Antibody Mutants Against a Bacterial Zinc-Finger Domain Protein

The target, a transcription factor zinc-finger domain-containing protein from Bacteria: MPLDYYEDDDDKGSAGRGGRKDFDCPECSANNPLDDALADGQEVLCNYCGCSFLVKATDDGRFKFREI

The starting binder, an antibody Fv with a heavy chain (H:) and a light chain (L:): VH: QVQLPESGPRLVKPSETLSLTCSVSGESINKKGRIWTWIRQHPGKGLEWIGNIYPSGRALYSPSLKTRLTISIDTSKNQFYLRLNSATAADTAVYYCARLLVESLPGEGSALYLDVWGQGTTVTVSS VL: DIVMTQSPLSLPVTPGEPASISCRSSQSLLDIFGNTNLDWYLQKPGQSPQLLIYLVSKRFSGVPDRFSGSGSGTYFTLKISRVEAEDVGVYYCMQPGFLPITFGQGTKVEIK

Computed backbone of the complex, before any changes:
């Protein structure tokens, strides 16, 4: 059963009005810059550990990650 | 203050399994940004990466050892483990556990480095 | 696999003089984010390795400023501006940014 990883304490995704253009890998914590802002339904890859995640926007403007 | 003592049998017979424990003291093994690592050094030779394990239990292995290698973690004991099956004399080495620290550089990627090492334990594979 | 090749493999030094060690990678270590993860480690006689430099040129906490790192792409250098007796041992470069993680073969620095 895949685990959902929530952004829990950090509104640092305050990449301003253009959206957040990075994520910290839920598995290894490595920062991964993105070309486009993080969005609901996006699939992202951690370039350091090779894990992939499905991104889901939450109602409070944060994101959760589900390993795929 | 973080320390990583290695332990396990120092003599292993050929064809048997080489088994080592790394005990993590001074911090929780599941603290974020830590990748737990096994490295070995053959007599008179350089360093060779064996594999990594994450607090989740996900492991990554050196391709040259992958078919014989299992790395595991027990967060309740604050320990991680190395198992190398079908040992041969070529596996004789000093084995180190180490912490690979992941430093997030927000918006700019990451730095990775082995900032804490165990003291090393010599394992000899011999009849 | 990225092969890391160090030169020289043996480096006799006189205390007080500079020393330089090179590390060449078989592929560029520049990642898609613009970072280069290239580390240097020292293993003193009878000891475990210890971190000196990460991200090519950043000194780890407590490392004397006589140690400096530089380079880009496939060619990197560790310099010791004035060698001290305590600097003897085997120096390794390592790249942790691409799997599998790989080390150079080591450069033994010793007093001549």
């Amino acid at each position: 059963m895949p685990l959902d990883y929530y952004e829990d304490d950090d509104d640092k995704g305050s990449a301003g009005r253009g959206g957040r253009k990075d994520f910290d890998c839920p598995e290894c914590s490595a920062n991964n810059p993105l070309d486009d802002a993080l969005a609901d339904g996006q699939e992202v890859l951690c370039n350091y550990c090779g894990c992939s995640f499905l991104v889901k926007a939450t109602d409070d403007g944060r994101f959760k990650f589900r390993e795929i | 203050q973080v320390q990583l003592p290695e332990s396990g049998p120092r003599l292993v017979k050929p064809s048997e399994t080489l088994s080592l424990t790394c005990s993590v003291s001074g911090e929780s093994i599941n603290k974020k940004g830590r990748i737990w690592t096994w490295i070995r050094q053959h007599p008179g030779k350089g360093l060779e990466w064996i594999g990594n394990i994450y607090p989740s239990g996900r492991a990554l292995y050196s391709p040259s050892l992958k078919t014989r290698l299992t790395i595991s973690i027990d967060t309740s004991k604050n320990q991680f483990y190395l198992r190398l099956n079908s040992a041969t004399a070529a596996d004789t080495a000093v084995y180190y556990c180490a912490r690979l620290l992941v430093e997030s550089l927000p918006g700019e990627g990451s730095a990775l480095y082995l900032d804490v090492w165990g003291q090393g334990t010599t394992v000899t594979v011999s009849s | 696999d990225i092969v890391m090749t160090q030169s020289p493999l043996s480096l006799p030094v006189t205390p007080g003089e500079p020393a330089s060690i090179s590390c060449r990678s078989s592929q560029s270590l520049l990642d898609i984010f613009g970072n280069t993860n290239l580390d240097w480690y020292l293993q003193k006689p009878g000891q475990s390795p210890q971190l000196l430099i990460y991200l090519v040129s950043k000194r780890f906490s407590g490392v004397p400023d006589r140690f400096s790192g530089s380079g880009s792409g496939t060619y990197f250098t560790l310099k010791i501006s004035r060698v001290e007796a305590e600097d003897v041992g085997v120096y390794y470069c390592m790249q942790p940014g691409f799997l599998p993680i790989t080390f150079g073969q080591g450069t033994k620095v010793e007093i001549k």

Residues were counted straight along each chain, so these are not standard antibody numbers. Everything here, structures and outcomes alike, was computed by a model that scored the interface; nothing was measured.

The site on the target ran from Asp22 to Pro33 and on through Asn47, Tyr48, Cys49 and Cys51. In the starting complex, H:Tyr54 packed on target Glu27, Cys28 and Cys49, while H:Ser56 hydrogen-bonded to Glu27 and H:Arg58 packed beside it. The backbone of H:Gly33 bonded to Ser29. The long CDR-H3 lay along Asp22, Asp24, Ala30 and Asn31, largely through backbone hydrogen bonds. The light chain covered the other end, with L:Asp31, L:Ile32 and L:Phe33 around Asn32, Pro33, Asn47 and Tyr48. This starting design was the first baseline, and each mutant was compared with the best design so far.

1. The first mutant put arginine in place of H:Tyr54, in CDR-H2, and isoleucine in place of H:Ser110, in CDR-H3. Carrying both replacements, the binder was predicted to bind worse than the baseline, which stayed as it was. H:Tyr54 had packed on target Glu27, Cys28 and Cys49. H:Ser110 had touched Ala30 and Tyr48, and its side chain had bonded to the backbone of Asn31. The model could not place either new residue reliably. One likely factor is that isoleucine's side chain cannot form a hydrogen bond, but the two changes were not separated.

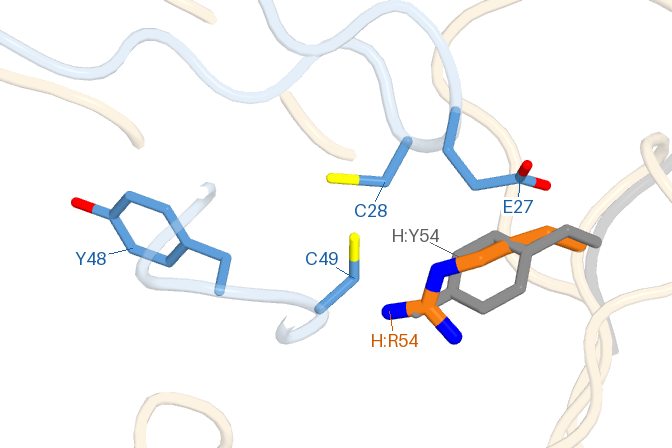
Arginine in place of H:Tyr54, laid onto the earlier design's pose, near target Glu27, Cys28, Tyr48 and Cys49; the old side chain is gray, the new one orange and the target's residues blue. In every panel, a dashed line is a polar contact in that particular model; some don't hold up in repeat predictions, and the text doesn't count them.

2. The next mutant had four replacements: tyrosine in place of H:Gly109 and arginine in place of H:Leu112, both in CDR-H3, with tyrosine in place of L:Asp31 and glycine in place of L:Asn37, both in CDR-L1. This variant bound the target worse, according to the prediction, and the baseline was kept. Before the change, the backbone of H:Gly109 had bonded to target Asn31, H:Leu112 had packed on Tyr48, L:Asp31 had hydrogen-bonded to Tyr48, and L:Asn37 had only grazed that same tyrosine. None of the four new residues settled into a dependable position. Losing the greasy contact of leucine to a charged arginine may have hurt, though any of the four could have been responsible.

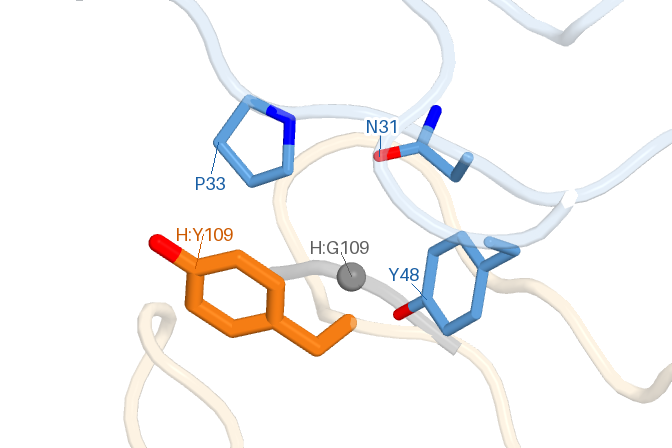
Tyrosine in place of H:Gly109, near target Asn31, Pro33 and Tyr48.

3. Here isoleucine took the place of H:Ser104, in CDR-H3, and proline the place of L:Phe33, in CDR-L1. Carrying the pair, the binder was predicted to attach to the target more firmly, and this mutant became the baseline. H:Ser104 had hydrogen-bonded to target Asp24; H:Ile104 packed on Asn31 instead. L:Pro33 kept the contacts with Pro33, Asn47 and Tyr48 but gave up Asn32, and the unchanged L:Asp31 now packed on Tyr48 as well. Proline's rigidity may have helped hold the loop in place. The result belonged to the pair, not to either change alone.

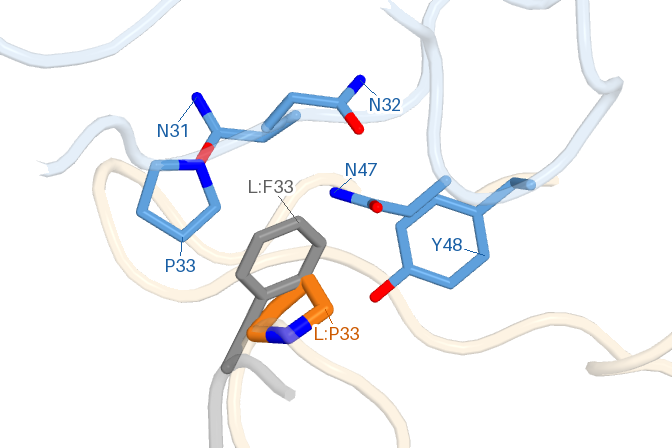
Proline in place of L:Phe33, near target Asn31, Asn32, Pro33, Asn47 and Tyr48.

4. Two neighbors in CDR-H1 changed next: glutamate in place of H:Gly33 and leucine in place of H:Ile35. When these were introduced into the baseline, predicted binding declined sharply, and the baseline stood. The backbone of H:Gly33 had bonded to target Ser29, and H:Ile35 had made only slight contact with Cys28. Neither replacement could be placed with confidence. Glutamate brings bulk and charge to a spot where glycine had no side chain at all, which is a plausible source of trouble.

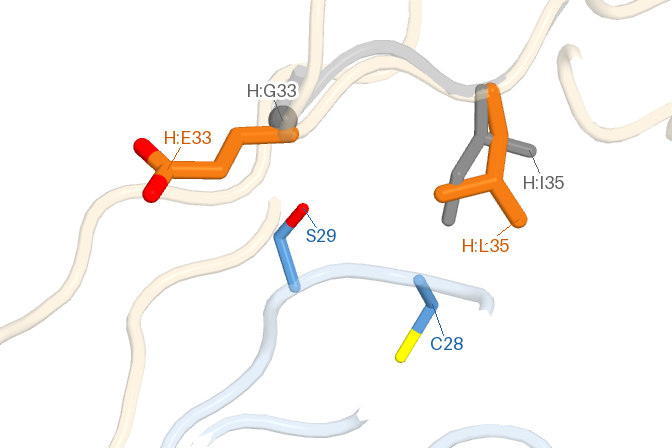
Glutamate in place of H:Gly33 and leucine in place of H:Ile35, laid onto the earlier design's pose, near target Cys28 and Ser29.

5. This mutant returned serine in place of H:Ile104 and put leucine in place of H:Gly107, both in CDR-H3. Carrying these replacements, the binder was predicted to bind better than the baseline, and it became the new one. H:Ser104 regained its hydrogen bond to target Asp24 and gave up the packing on Asn31. H:Leu107 kept the backbone bonds to Asp22 and Asn31 that glycine had made, and its side chain packed on Lys21 and Asp22. The added contact surface of leucine probably helped, but the return of serine came with it.

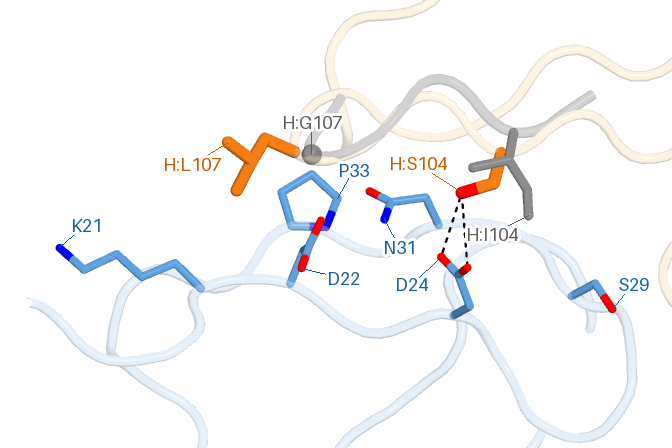
Leucine in place of H:Gly107 and serine in place of H:Ile104, near target Lys21, Asp22, Asp24, Ser29, Asn31 and Pro33.

6. Histidine in place of H:Tyr54, in CDR-H2, was joined by leucine in place of L:Asn37, in CDR-L1. The variant bound the target worse, by the model's estimate, and was not carried forward. H:His54 still packed on target Glu27 and Cys28 but lost Cys49, a loss that fits its smaller side chain. L:Leu37 merely brushed Tyr48, as asparagine had. Elsewhere, the unchanged H:Glu108 lost its backbone bond to Asn31.

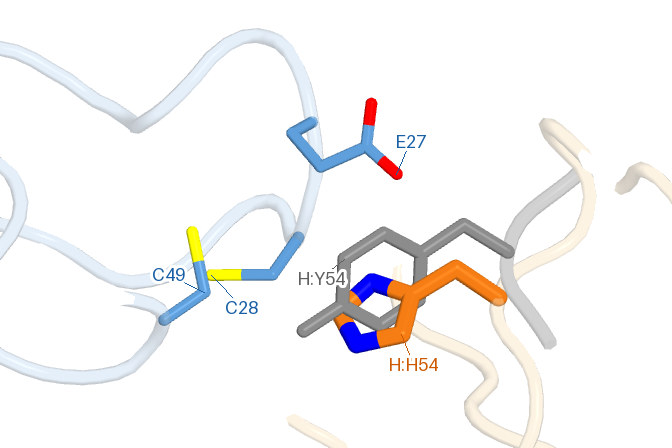
Histidine in place of H:Tyr54, near target Glu27, Cys28 and Cys49.

7. The next replacements were serine in place of H:Lys31, in CDR-H1, and tyrosine in place of L:Leu99, in CDR-L3. Carrying them, the binder was predicted to attach to the target more firmly, and the mutant became the baseline. Position 31 of the heavy chain had no lasting contact with the target before or after. L:Leu99 had none either, while L:Tyr99 made a faint one with target Tyr48. So small a gain in contact does not really explain the result.

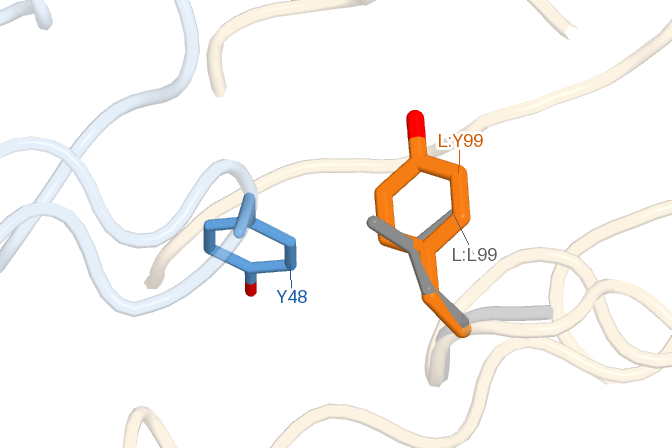
Tyrosine in place of L:Leu99, near target Tyr48.

8. Valine now replaced H:Tyr54, in CDR-H2, and phenylalanine replaced H:Glu108, in CDR-H3. When both were introduced into the baseline, predicted binding declined by a large margin, and the baseline was kept. H:Tyr54 had been packing on target Glu27, Cys28 and Cys49, and the backbone of H:Glu108 had bonded to Asn31. Neither new residue had a trustworthy position. Valine is much smaller than tyrosine and has no ring, so it probably could not cover the same surface.

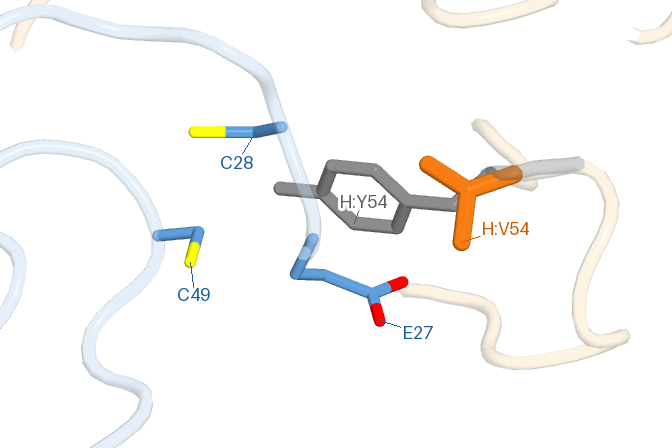
Valine in place of H:Tyr54, laid onto the earlier design's pose, near target Glu27, Cys28 and Cys49.

9. Two CDR-H3 replacements came together: tyrosine in place of H:Ser104 and phenylalanine in place of H:Leu107. Carrying them, the binder was predicted to bind far worse than the baseline, which remained. H:Ser104 had hydrogen-bonded to target Asp24; H:Leu107 had packed on Lys21 and Asp22 while its backbone bonded to Asp22 and Asn31. Both new side chains were left without a reliable placement. Added bulk at the two positions may have been too much for the loop, but the mutant could not say which one mattered.

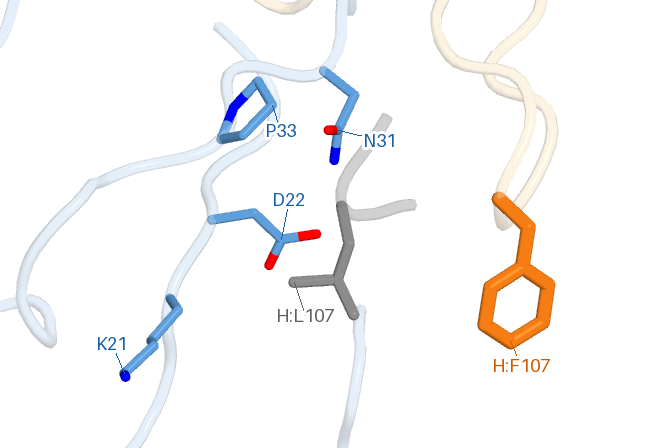
Phenylalanine in place of H:Leu107, laid onto the earlier design's pose, near target Lys21, Asp22, Asn31 and Pro33.

10. Aspartate in place of H:Ser104, in CDR-H3, was paired with arginine in place of L:Asp31, in CDR-L1. The variant bound the target far worse, the model suggested, and it was set aside. H:Asp104 sat close to target Asp24, and two negative charges repel, which is a likely part of the loss. L:Arg31 left Tyr48, which aspartate had both bonded to and packed on, and reached Asn47 instead. There were small gains, with H:Leu60 on Cys49 and L:Pro33 on Leu34, but H:Glu108 lost its bond to Asn31, H:Ser110 its packing on Tyr48, and L:Ile32 its packing on Asn47.

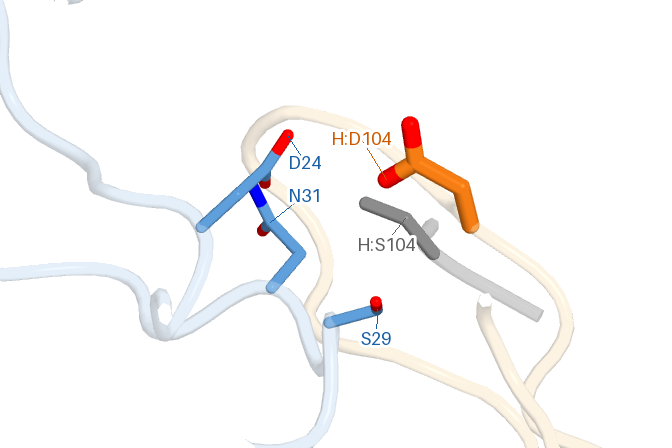
Aspartate in place of H:Ser104, near target Asp24, Ser29 and Asn31.

11. This mutant had glycine in place of H:Ser56, in CDR-H2, and leucine in place of H:Val102, in CDR-H3. Carrying both, the binder was predicted to attach to the target much less firmly, and the baseline held. H:Ser56 had hydrogen-bonded to target Glu27, and H:Val102 had packed on Ala30. The model gave no secure position for either replacement. Glycine has no side chain with which to replace serine's bond, though the slightly larger leucine may also have counted.

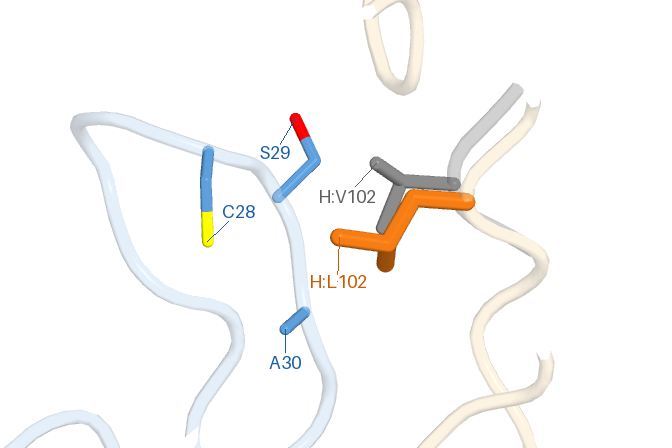
Leucine in place of H:Val102, near target Cys28, Ser29 and Ala30.

12. Asparagine in place of H:Glu103, in CDR-H3, came with glutamate in place of L:Asp31, in CDR-L1. When the two were introduced into the baseline, predicted binding declined steeply, and neither was carried forward. H:Glu103 had made no steady contact. L:Asp31 had hydrogen-bonded to and packed on target Tyr48, and the model could not settle L:Glu31 there. Glutamate has the same charge but a longer side chain, so length may matter at this position.

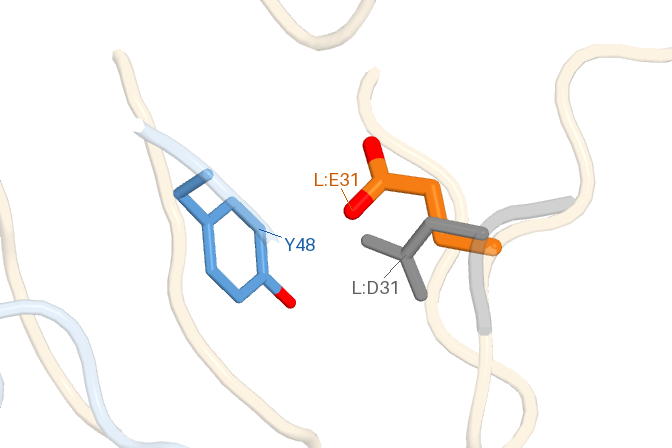
Glutamate in place of L:Asp31, laid onto the earlier design's pose, near target Tyr48.

13. Four replacements went in together: alanine in place of H:Pro55 and serine in place of H:Leu60, both in CDR-H2, arginine in place of H:Glu108, in CDR-H3, and leucine in place of L:Asn35, in CDR-L1. Carrying all four, the binder was predicted to bind better than the baseline, and it took over that role. Positions 55 and 60 had no steady contact before or after. The backbone of H:Arg108 kept the bond to target Asn31 that glutamate had made, and L:Leu35 touched Tyr48 as lightly as asparagine had. The contacts at these positions therefore do not account for the improvement.

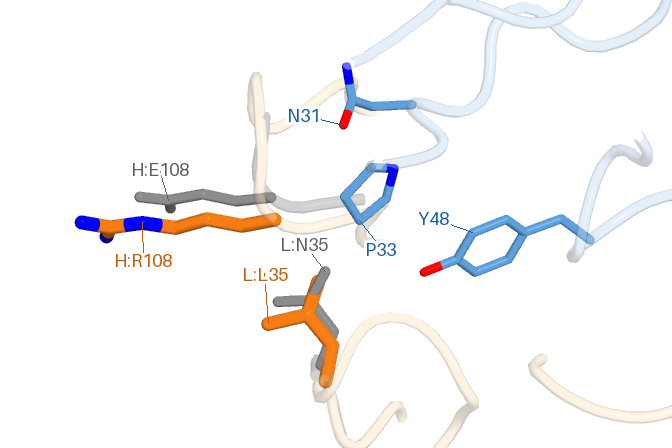
Arginine in place of H:Glu108 and leucine in place of L:Asn35, near target Asn31, Pro33 and Tyr48.

14. Tryptophan in place of H:Tyr54, in CDR-H2, was tried with tyrosine in place of H:Ser104, in CDR-H3. This variant bound the target far worse, if the prediction holds, and the baseline stayed. H:Tyr54 had packed on target Glu27, Cys28 and Cys49, and H:Ser104 had bonded to Asp24; neither new residue found a convincing pose. Tryptophan is aromatic too, but larger, so a ring alone was apparently not enough at position 54.

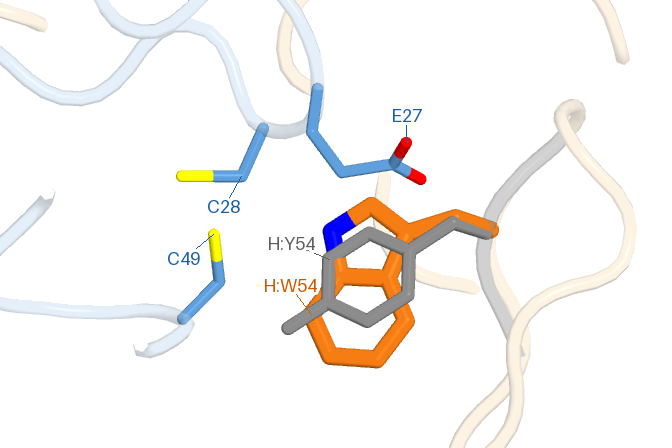
Tryptophan in place of H:Tyr54, laid onto the earlier design's pose, near target Glu27, Cys28 and Cys49.

15. The last mutant put isoleucine in place of H:Gly33, in CDR-H1, and leucine in place of L:Ile32, in CDR-L1. Carrying them, the binder was predicted to attach to the target far less firmly, and the baseline was unchanged. The backbone of H:Gly33 had bonded to target Ser29, and L:Ile32 had packed on Asn47. Both replacements lacked a dependable placement. Isoleucine carries no charge, so bulk at position 33 may be a problem in itself.

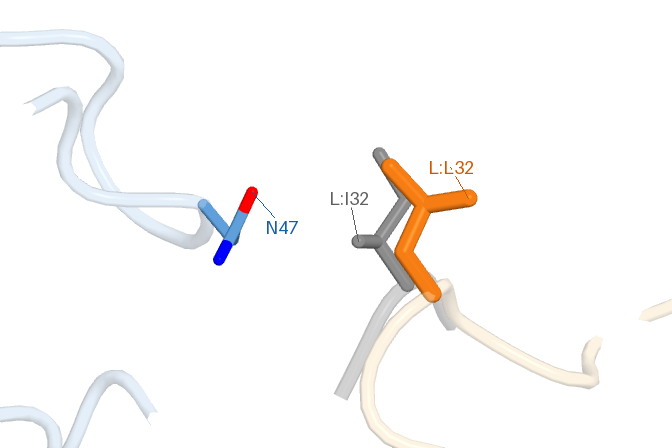
Leucine in place of L:Ile32, laid onto the earlier design's pose, near target Asn47.

The overall best was the mutant from paragraph 13, predicted to bind far better than the starting design. It differed from the start by serine at H:31, alanine at H:55, serine at H:60, leucine at H:107, arginine at H:108, proline at L:33, leucine at L:35 and tyrosine at L:99.

The final binder: VH: QVQLPESGPRLVKPSETLSLTCSVSGESINSKGRIWTWIRQHPGKGLEWIGNIYASGRASYSPSLKTRLTISIDTSKNQFYLRLNSATAADTAVYYCARLLVESLPLRGSALYLDVWGQGTTVTVSS VL: DIVMTQSPLSLPVTPGEPASISCRSSQSLLDIPGLTNLDWYLQKPGQSPQLLIYLVSKRFSGVPDRFSGSGSGTYFTLKISRVEAEDVGVYYCMQPGFYPITFGQGTKVEIK

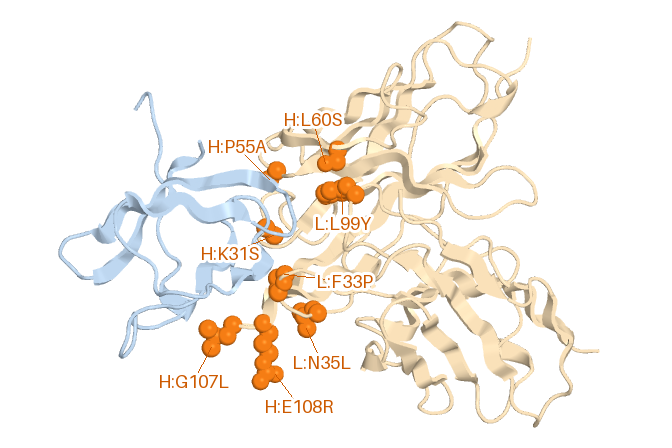
The whole final complex, with the target pale blue, the binder pale orange, and the side chains that differ from the start shown as orange spheres.

What, then, did this target want from a binder? At the Glu27, Cys28 and Cys49 patch, the predictions favored tyrosine at H:54: arginine, histidine, valine and tryptophan all did worse, though each arrived with a companion change. Beside it, they favored a small hydrogen-bonding serine at H:56 for Glu27. In the final complex, H:Arg58 packed on Cys51 and formed a salt bridge with Glu67, so a positive charge suits that edge. At H:33, glycine looked best, since both glutamate and isoleucine came with large losses.

Along CDR-H3, backbone bonds to Asp22 and Asn31 carried much of the interface, so the loop's shape deserves protection. Leucine at H:107 was favored over glycine and phenylalanine. Serine at H:104 suited Asp24; aspartate and tyrosine there appeared only in much weaker mutants, while isoleucine appeared in one improvement and left in another, so its merit is unsettled. Small residues at H:109 and H:110, valine at H:102 and leucine at H:112 were also part of every baseline.

Around Tyr48 and Asn47, the predictions favored aspartate at L:31 over tyrosine, arginine and glutamate, with isoleucine at L:32 and proline at L:33. The things to avoid were extra bulk at H:33, negative charge facing Asp24, and swaps at L:31 that keep the charge but change the length. Because every mutant combined replacements, these are leanings to be tested one at a time.